The starting design was an antibody Fv set against a cyanobacterial protein of the TIGR03792 family, with its heavy chain (HC) lying across a helical surface and its light chain (LC) mostly on the neighbouring loops. All structures here were generated by a model, and the effects on binding were predicted from those interfaces rather than measured.

Target sequence: MVIEFLRIEVTAQYREQYLQLDREIWTTALAKCPGFISKEVLLNPNKPAEVILIIRWASREEWKSTSCQLLAEVEAQFALATGSIHHQIIESVEYQVIAQ

Starting design: VH: QVQLVQSGAEVKKPGASVKVSCKASGYTSTLISANWMRQAPGQGLEWMGWILSVGDLTKYADKFQGRVTFTLDTSISTAYMELSRLRSDDTAVYYCARFWFTASDFRSYWGQGTLVTVSS VL: DVVMTQSPLSLPVTLGQPASISCRSSQSLLYSDGNEFLHWYLQKPGQSPQLLIYKVSNRASGVPDRFSGSGSGTDFTLKISRVEAEDVGVYYCMQLLIGVFTFGQGTKLEIK

Folding the sequences together gives this model.
Amino acid sequence: MVIEFLRIEVTAQYREQYLQLDREIWTTALAKCPGFISKEVLLNPNKPAEVILIIRWASREEWKSTSCQLLAEVEAQFALATGSIHHQIIESVEYQVIAQ
Amino acid sequence: QVQLVQSGAEVKKPGASVKVSCKASGYTSTLISANWMRQAPGQGLEWMGWILSVGDLTKYADKFQGRVTFTLDTSISTAYMELSRLRSDDTAVYYCARFWFTASDFRSYWGQGTLVTVSS
Amino acid sequence: DVVMTQSPLSLPVTLGQPASISCRSSQSLLYSDGNEFLHWYLQKPGQSPQLLIYKVSNRASGVPDRFSGSGSGTDFTLKISRVEAEDVGVYYCMQLLIGVFTFGQGTKLEIK
């Protein structure tokens, strides 16, 4: 199991709208991808312009096998819906989960 | 090459409904989003709203809220716009379009337009 | 509610002369990342609109370099350095703000 960690900067005024669209578009699309396990959204109450995404994948191979065409199509739909809401991935990290 | 082909012209009476289709074809034939615009004779372009395939999300311009319905059938790459309770000022050419944009690029693909005439 | 206002609404031009079309928005289109989602379309007689300029100043593919866009914030300009007969039609500015598109009223360019 691997974790995709994303730290996202988003205009604080529109963070709630951004999260609603992220759920409706990105989470909906990811739930259909092979190997997708879960997605969690974390908010630090002291950082109103920040969103953390924790995405769990069954394997790195399944995560990386997701079609580039599918991702581009979902991103295009997300860009249309968000319009000019500023959002940017400022940190992207992969973690391998080990048994304890 | 993306091509959007719309259904033919229609003549309707006031109070009726009209449903316009928009079919995508070409190299990438899946229609994943559609914007709808209209243009009354001698007038400018007016945005009516959009539909997205993911989650069946819709956005309607306030002017059309409650009278317009967008649907999308991705299995045949076709979008539909249905406008109800037609009145004479709904006479227009109706366009579908697909807008594609990234941080650095913007592309715009338009159908040929569908004339809808509402006359008593 | 973003209102886009074009000026002039009618633009008769002599062939080979420059033309300039103004577009003003009721709200700033400038975002903190420097993006401005202001686009220009040309609709030739009997045709669907075609993209000329996107994001203020970028020419769409196949658009001649005699077309240029400029501006920032609320005020934007489309310029044609030398008008040709094929430039006849109605020019629209269009904006995208948080999933909502708005067109200007259109500017009809004619050869006089």

Residues are numbered sequentially along each chain, not by an antibody scheme, and binder residues carry the prefix HC or LC.

Much of the interface gathered around target Q77 and L80. HC I32, HC S53 and HC V54 hydrogen-bonded to the glutamine, while HC W50, HC L52, HC F101 and LC F101 surrounded the leucine. To one side, HC L57 lay against target E24 and I25. The light chain covered the target loop from G83 to H86 and reached target Y14. Each candidate was made from the best design so far, the incumbent, and compared with it.

HC S33→K scored far below the starting design. The serine, in CDR-H1, had only grazed target L80, and with lysine the complex could not be modelled with confidence. A long, charged side chain was probably hard to accommodate beside a leucine already enclosed by hydrophobic groups.

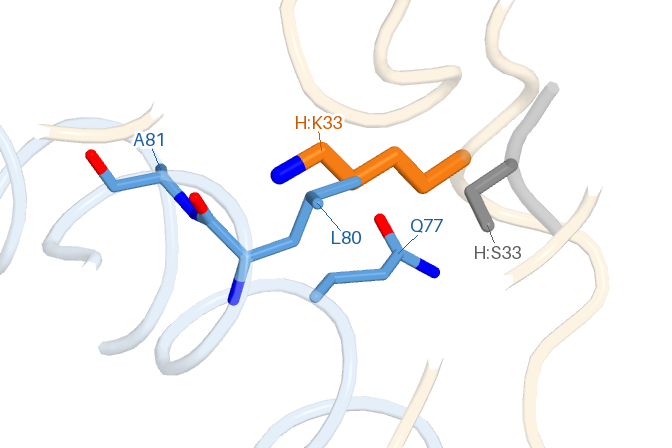
HC S33→K laid onto the earlier pose, with the old side chain in gray, the new one in orange, and target Q77, L80 and A81 in blue. The close-ups each come from a single predicted structure, whose polar contacts are dashed; the text follows the consensus of the predictions, so the two can differ.

HC W50→F was predicted to be deleterious. In CDR-H2, the tryptophan had rested against target L80 and A81. The phenylalanine candidate had no reliable placement, so its contacts could not be read. Phenylalanine is aromatic too, but its smaller ring may have covered too little of this patch.

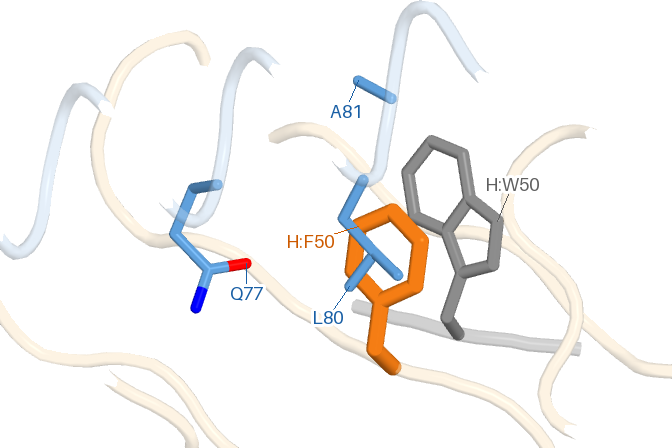
HC W50→F beside target Q77, L80 and A81.

The change HC S33→Y was predicted to be neutral and was not kept. Where serine had scarcely reached target L80, tyrosine packed against both Q77 and L80. The position evidently had room for a large uncharged side chain, although the added contact brought no clear benefit.

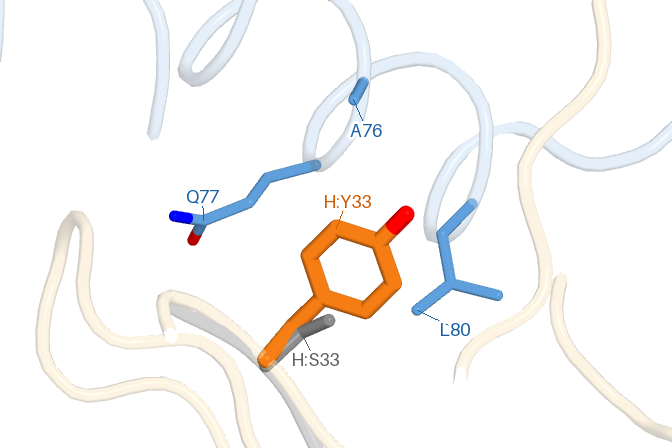
HC S33→Y with target A76, Q77 and L80.

Together, HC W50→F + LC L97→N were expected to hurt badly. The first change removed the tryptophan from target L80 and A81, and the second put a polar amide in place of a CDR-L3 leucine that had brushed target S84. No dependable pose emerged. The drop exceeded that for HC W50→F alone, suggesting that the asparagine added a cost, perhaps by disturbing its own loop.

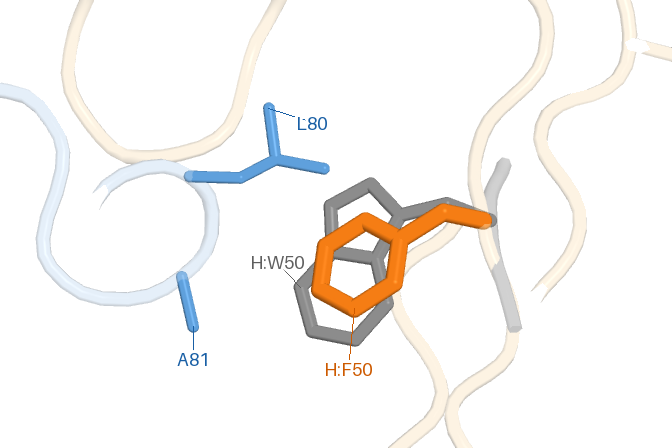
The HC W50→F change of this pair, near target L80 and A81.

HC T28→A scored about level with the incumbent, which stayed in place. Neither threonine nor alanine at this CDR-H1 position kept up any contact with the target. A residue can belong to a CDR and still lie outside the interface.

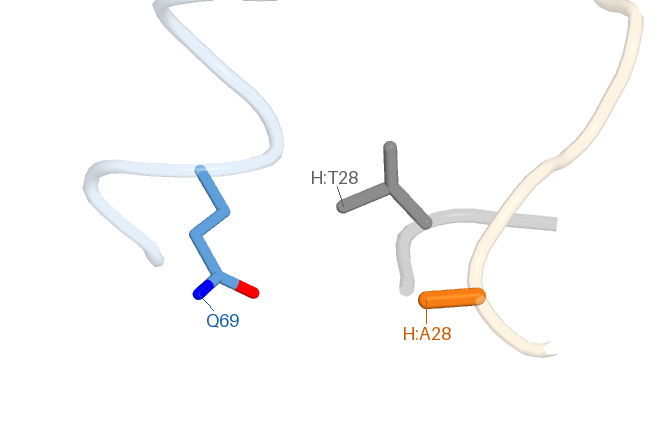
HC T28→A, with target Q69 drawn.

HC S33→N was predicted to stabilize the complex, and this candidate became the incumbent. Asparagine turned the serine's glancing touch on target L80 into steady packing. Elsewhere in CDR-H1, HC Y27 gained a hydrogen bond to target E73, and HC L31 came against target L70. Since tyrosine had also reached the leucine without benefit, and lysine had fared poorly, filling space was unlikely to be the whole explanation. A compact, neutral amide may have helped the loop settle.

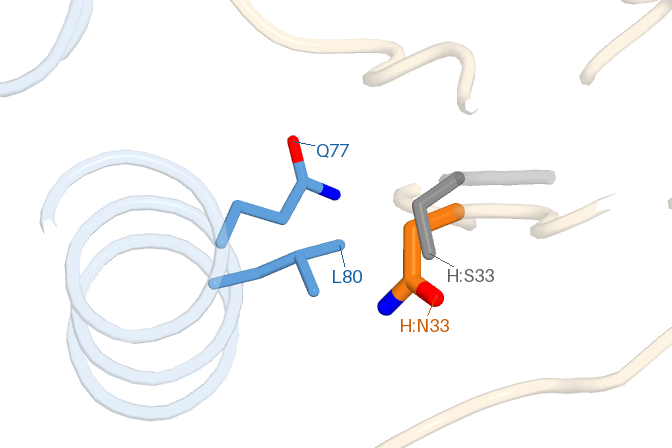
HC S33→N next to target Q77 and L80.

On that background, HC G55→Y was predicted to be strongly deleterious. The CDR-H2 glycine had sat just within reach of target E24 and T28, and the tyrosine candidate could not be placed with any certainty. Glycine fits tight spaces and allows backbone angles that other residues resist, so a bulky ring could have crowded the target helix, strained the turn, or both.

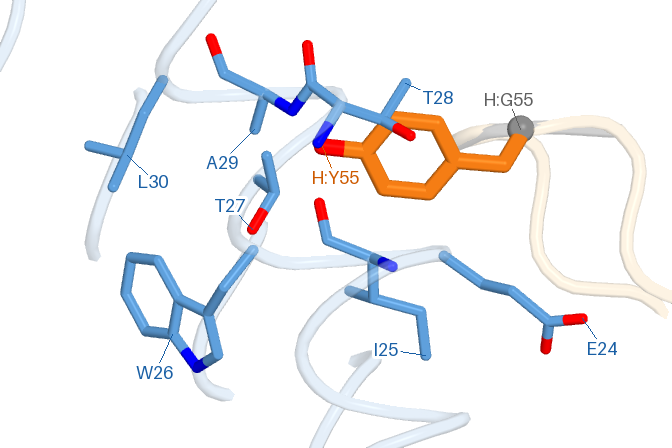
HC G55→Y laid onto the earlier pose, alongside target residues E24 through L30.

HC L52→Y + LC L97→T scored far below the incumbent. HC L52 had packed against target Q77 and L80 at the centre of the site, whereas LC L97 had only skimmed target S84. The pair yielded no trustworthy structure. Its central location made the heavy-chain change the likelier cause, but this candidate could not separate the two.

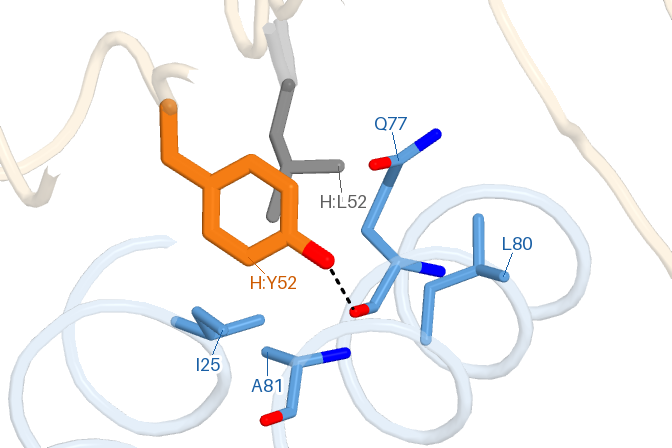
The HC L52→Y change of this pair, among target I25, Q77, L80 and A81.

HC L52→V was predicted to destabilize the complex severely. The leucine's contacts with target Q77 and L80 gave way to an uncertain pose. Valine is still hydrophobic, but it is shorter and branches closer to the backbone, so the position appeared to need reach and shape as well as a nonpolar surface.

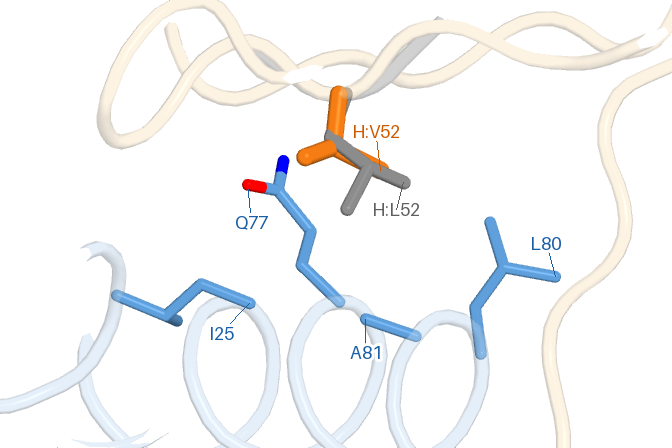
HC L52→V with target I25, Q77, L80 and A81.

HC L31→M scored far above the incumbent and was carried forward with HC N33. The leucine, in CDR-H1, had lain against target L70 and E73, yet methionine made no lasting target contact. Its neighbour HC I32 gained packing on target E73 and Q77 while losing its backbone hydrogen bond to the latter. The bond from HC Y27 to target E73 also disappeared, as did a contact between HC W100 and target A72. The flexible methionine may have let the loop reseat, but these contacts did not explain so large a gain.

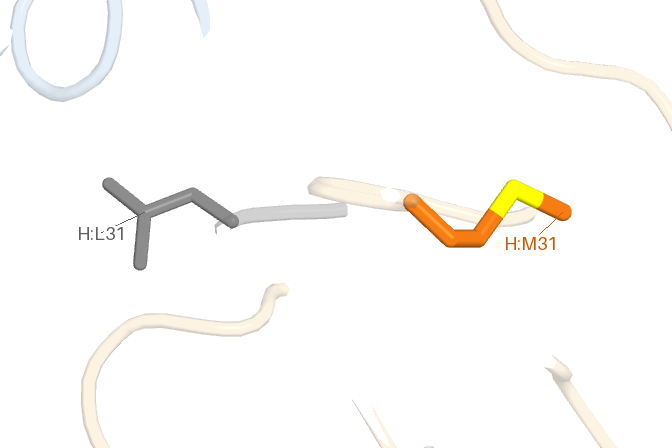
HC L31→M, with the old binder laid onto the new pose and no target residue near enough to draw.

HC F101→I + LC F37→D was predicted to be beneficial, and both changes entered the incumbent. In CDR-H3, isoleucine preserved the phenylalanine's packing against target A79 and L80. In CDR-L1, aspartate only lightly touched target G83 and S84, where the aromatic ring had packed. LC I98 gained a backbone-to-backbone hydrogen bond with target G83, and HC W100 recovered target A72, while LC D33 lost its hydrogen bond and packing with target H86. The smaller side chains may have let CDR-L3 meet the target backbone more closely, though neither change could be credited alone.

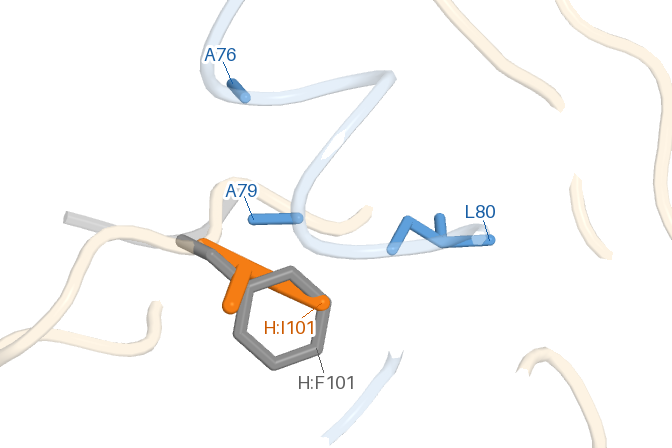
The HC F101→I change of this pair, beside target A76, A79 and L80.

HC L52→Y, now by itself, was expected to hurt greatly. In this incumbent the leucine lay against target I25 and Q77, and tyrosine left the binder without a well-defined pose. The large drop needed no accompanying light-chain change. A rigid ring with a polar tip was probably too much for the space between these target residues.

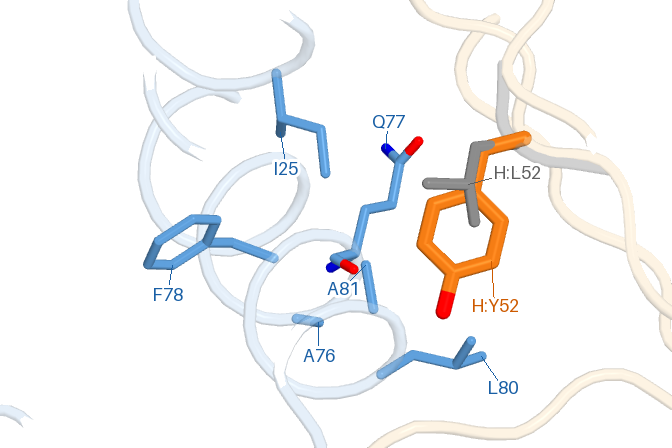
HC L52→Y laid onto the earlier pose, amid target residues including I25, Q77 and L80.

A large destabilization was predicted for LC D37→Y + LC L96→I. Tyrosine packed against target S84, which aspartate had hardly reached. Isoleucine, in CDR-L3, kept the leucine's backbone hydrogen bond to target S84 but lost its packing on G83. The backbone bond between LC I98 and target G83 went as well. Either the added bulk or the altered branching could have spoiled the fit around this glycine.

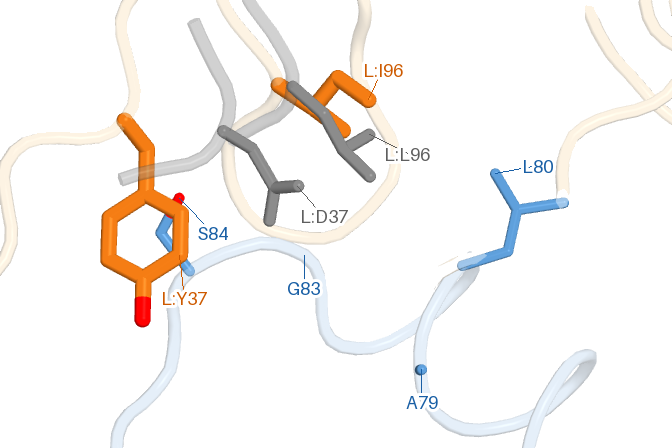
LC D37→Y + LC L96→I with target A79, L80, G83 and S84.

HC S53→R + LC D37→L scored far below the incumbent. Arginine retained the backbone hydrogen bond to target Q77 but lost the one made by the serine hydroxyl. Leucine packed against target G83 and S84, and LC D33 regained its hydrogen bond and packing with target H86, yet LC I98 again lost its bond to target G83. The recovered contacts apparently counted for less than what was given up, although the cost could not be divided between the changes.

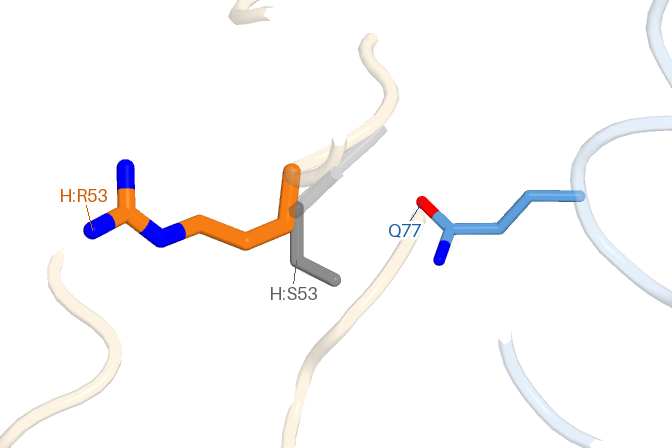
The HC S53→R change of this pair, at target Q77.

For HC V54→S + LC D37→S, the prediction was strongly deleterious. The CDR-H2 valine had packed against target I25 and Q77. Serine gave up that packing, kept the backbone hydrogen bond to the glutamine and added a side-chain one. The light-chain serine made only faint contact with target S84, and the bond from LC I98 to target G83 was once more absent. A new hydrogen bond did not appear to repay these losses. Every replacement of LC D37 had coincided with loss of that backbone bond, hinting at a role for aspartate beyond its size, but each had come with a second change.

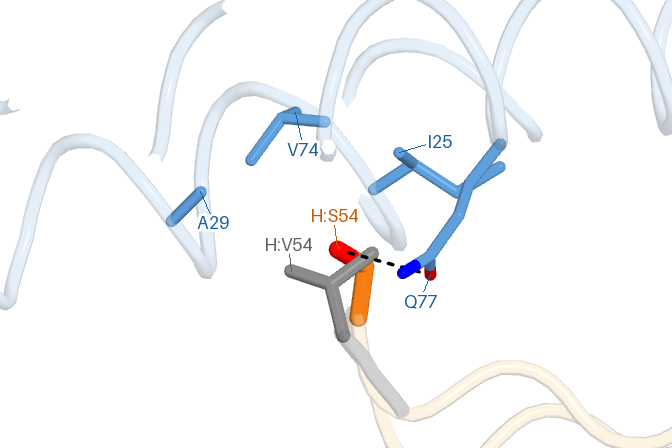
The HC V54→S change of this pair, near target I25, A29, V74 and Q77.

HC L52→I scored below the incumbent. Isoleucine packed against target I25 and Q77 just as leucine had, so the contact partners did not account for the difference. Taken with the larger penalties for valine and tyrosine, the result suggested a space that suited both leucine's size and its branching farther from the backbone.

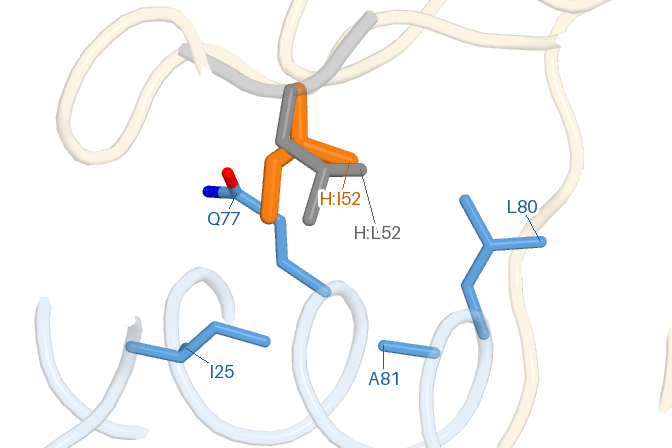
HC L52→I among target I25, Q77, L80 and A81.

The best design overall carried HC L31→M + HC S33→N + HC F101→I + LC F37→D. It scored far above the starting design, and its interface was modelled with confidence.

Final design: VH: QVQLVQSGAEVKKPGASVKVSCKASGYTSTMINANWMRQAPGQGLEWMGWILSVGDLTKYADKFQGRVTFTLDTSISTAYMELSRLRSDDTAVYYCARFWITASDFRSYWGQGTLVTVSS VL: DVVMTQSPLSLPVTLGQPASISCRSSQSLLYSDGNEDLHWYLQKPGQSPQLLIYKVSNRASGVPDRFSGSGSGTDFTLKISRVEAEDVGVYYCMQLLIGVFTFGQGTKLEIK

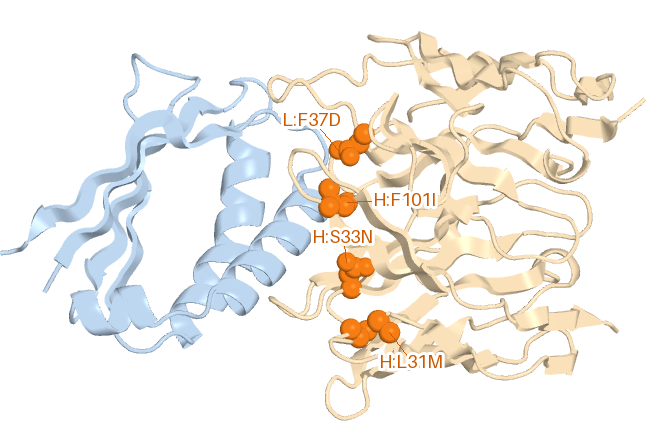
The whole final complex, with the target in pale blue, the binder in pale orange, and the side chains that differ from the start as orange spheres.

The predictions favored a binder that enclosed target L80 in mostly hydrophobic side chains and offered hydrogen bonds to target Q77. Around the leucine, that meant a broad tryptophan at HC 50, nonpolar residues at HC 101 and LC 101, and a compact, neutral asparagine at HC 33. Around the glutamine, it meant packing from HC I32, a small hydroxyl at HC 53, and leucine at HC 52 with valine at HC 54 bridging to target I25. Methionine was preferred to leucine at HC 31, apparently for indirect reasons. At target A81, G83 and S84, the favored design made backbone hydrogen bonds through LC G99, LC I98 and LC L96 respectively, with aspartate at LC 37 supported only in combination with isoleucine at HC 101.

The predictions argued against lysine at HC 33, phenylalanine at HC 50, a bulky ring in place of HC G55, and every replacement tried for HC L52. Less directly, through paired changes, they also discouraged giving up the hydroxyl of HC S53, the packing of HC V54, or the backbone bond between LC I98 and target G83, even in exchange for new contacts nearby.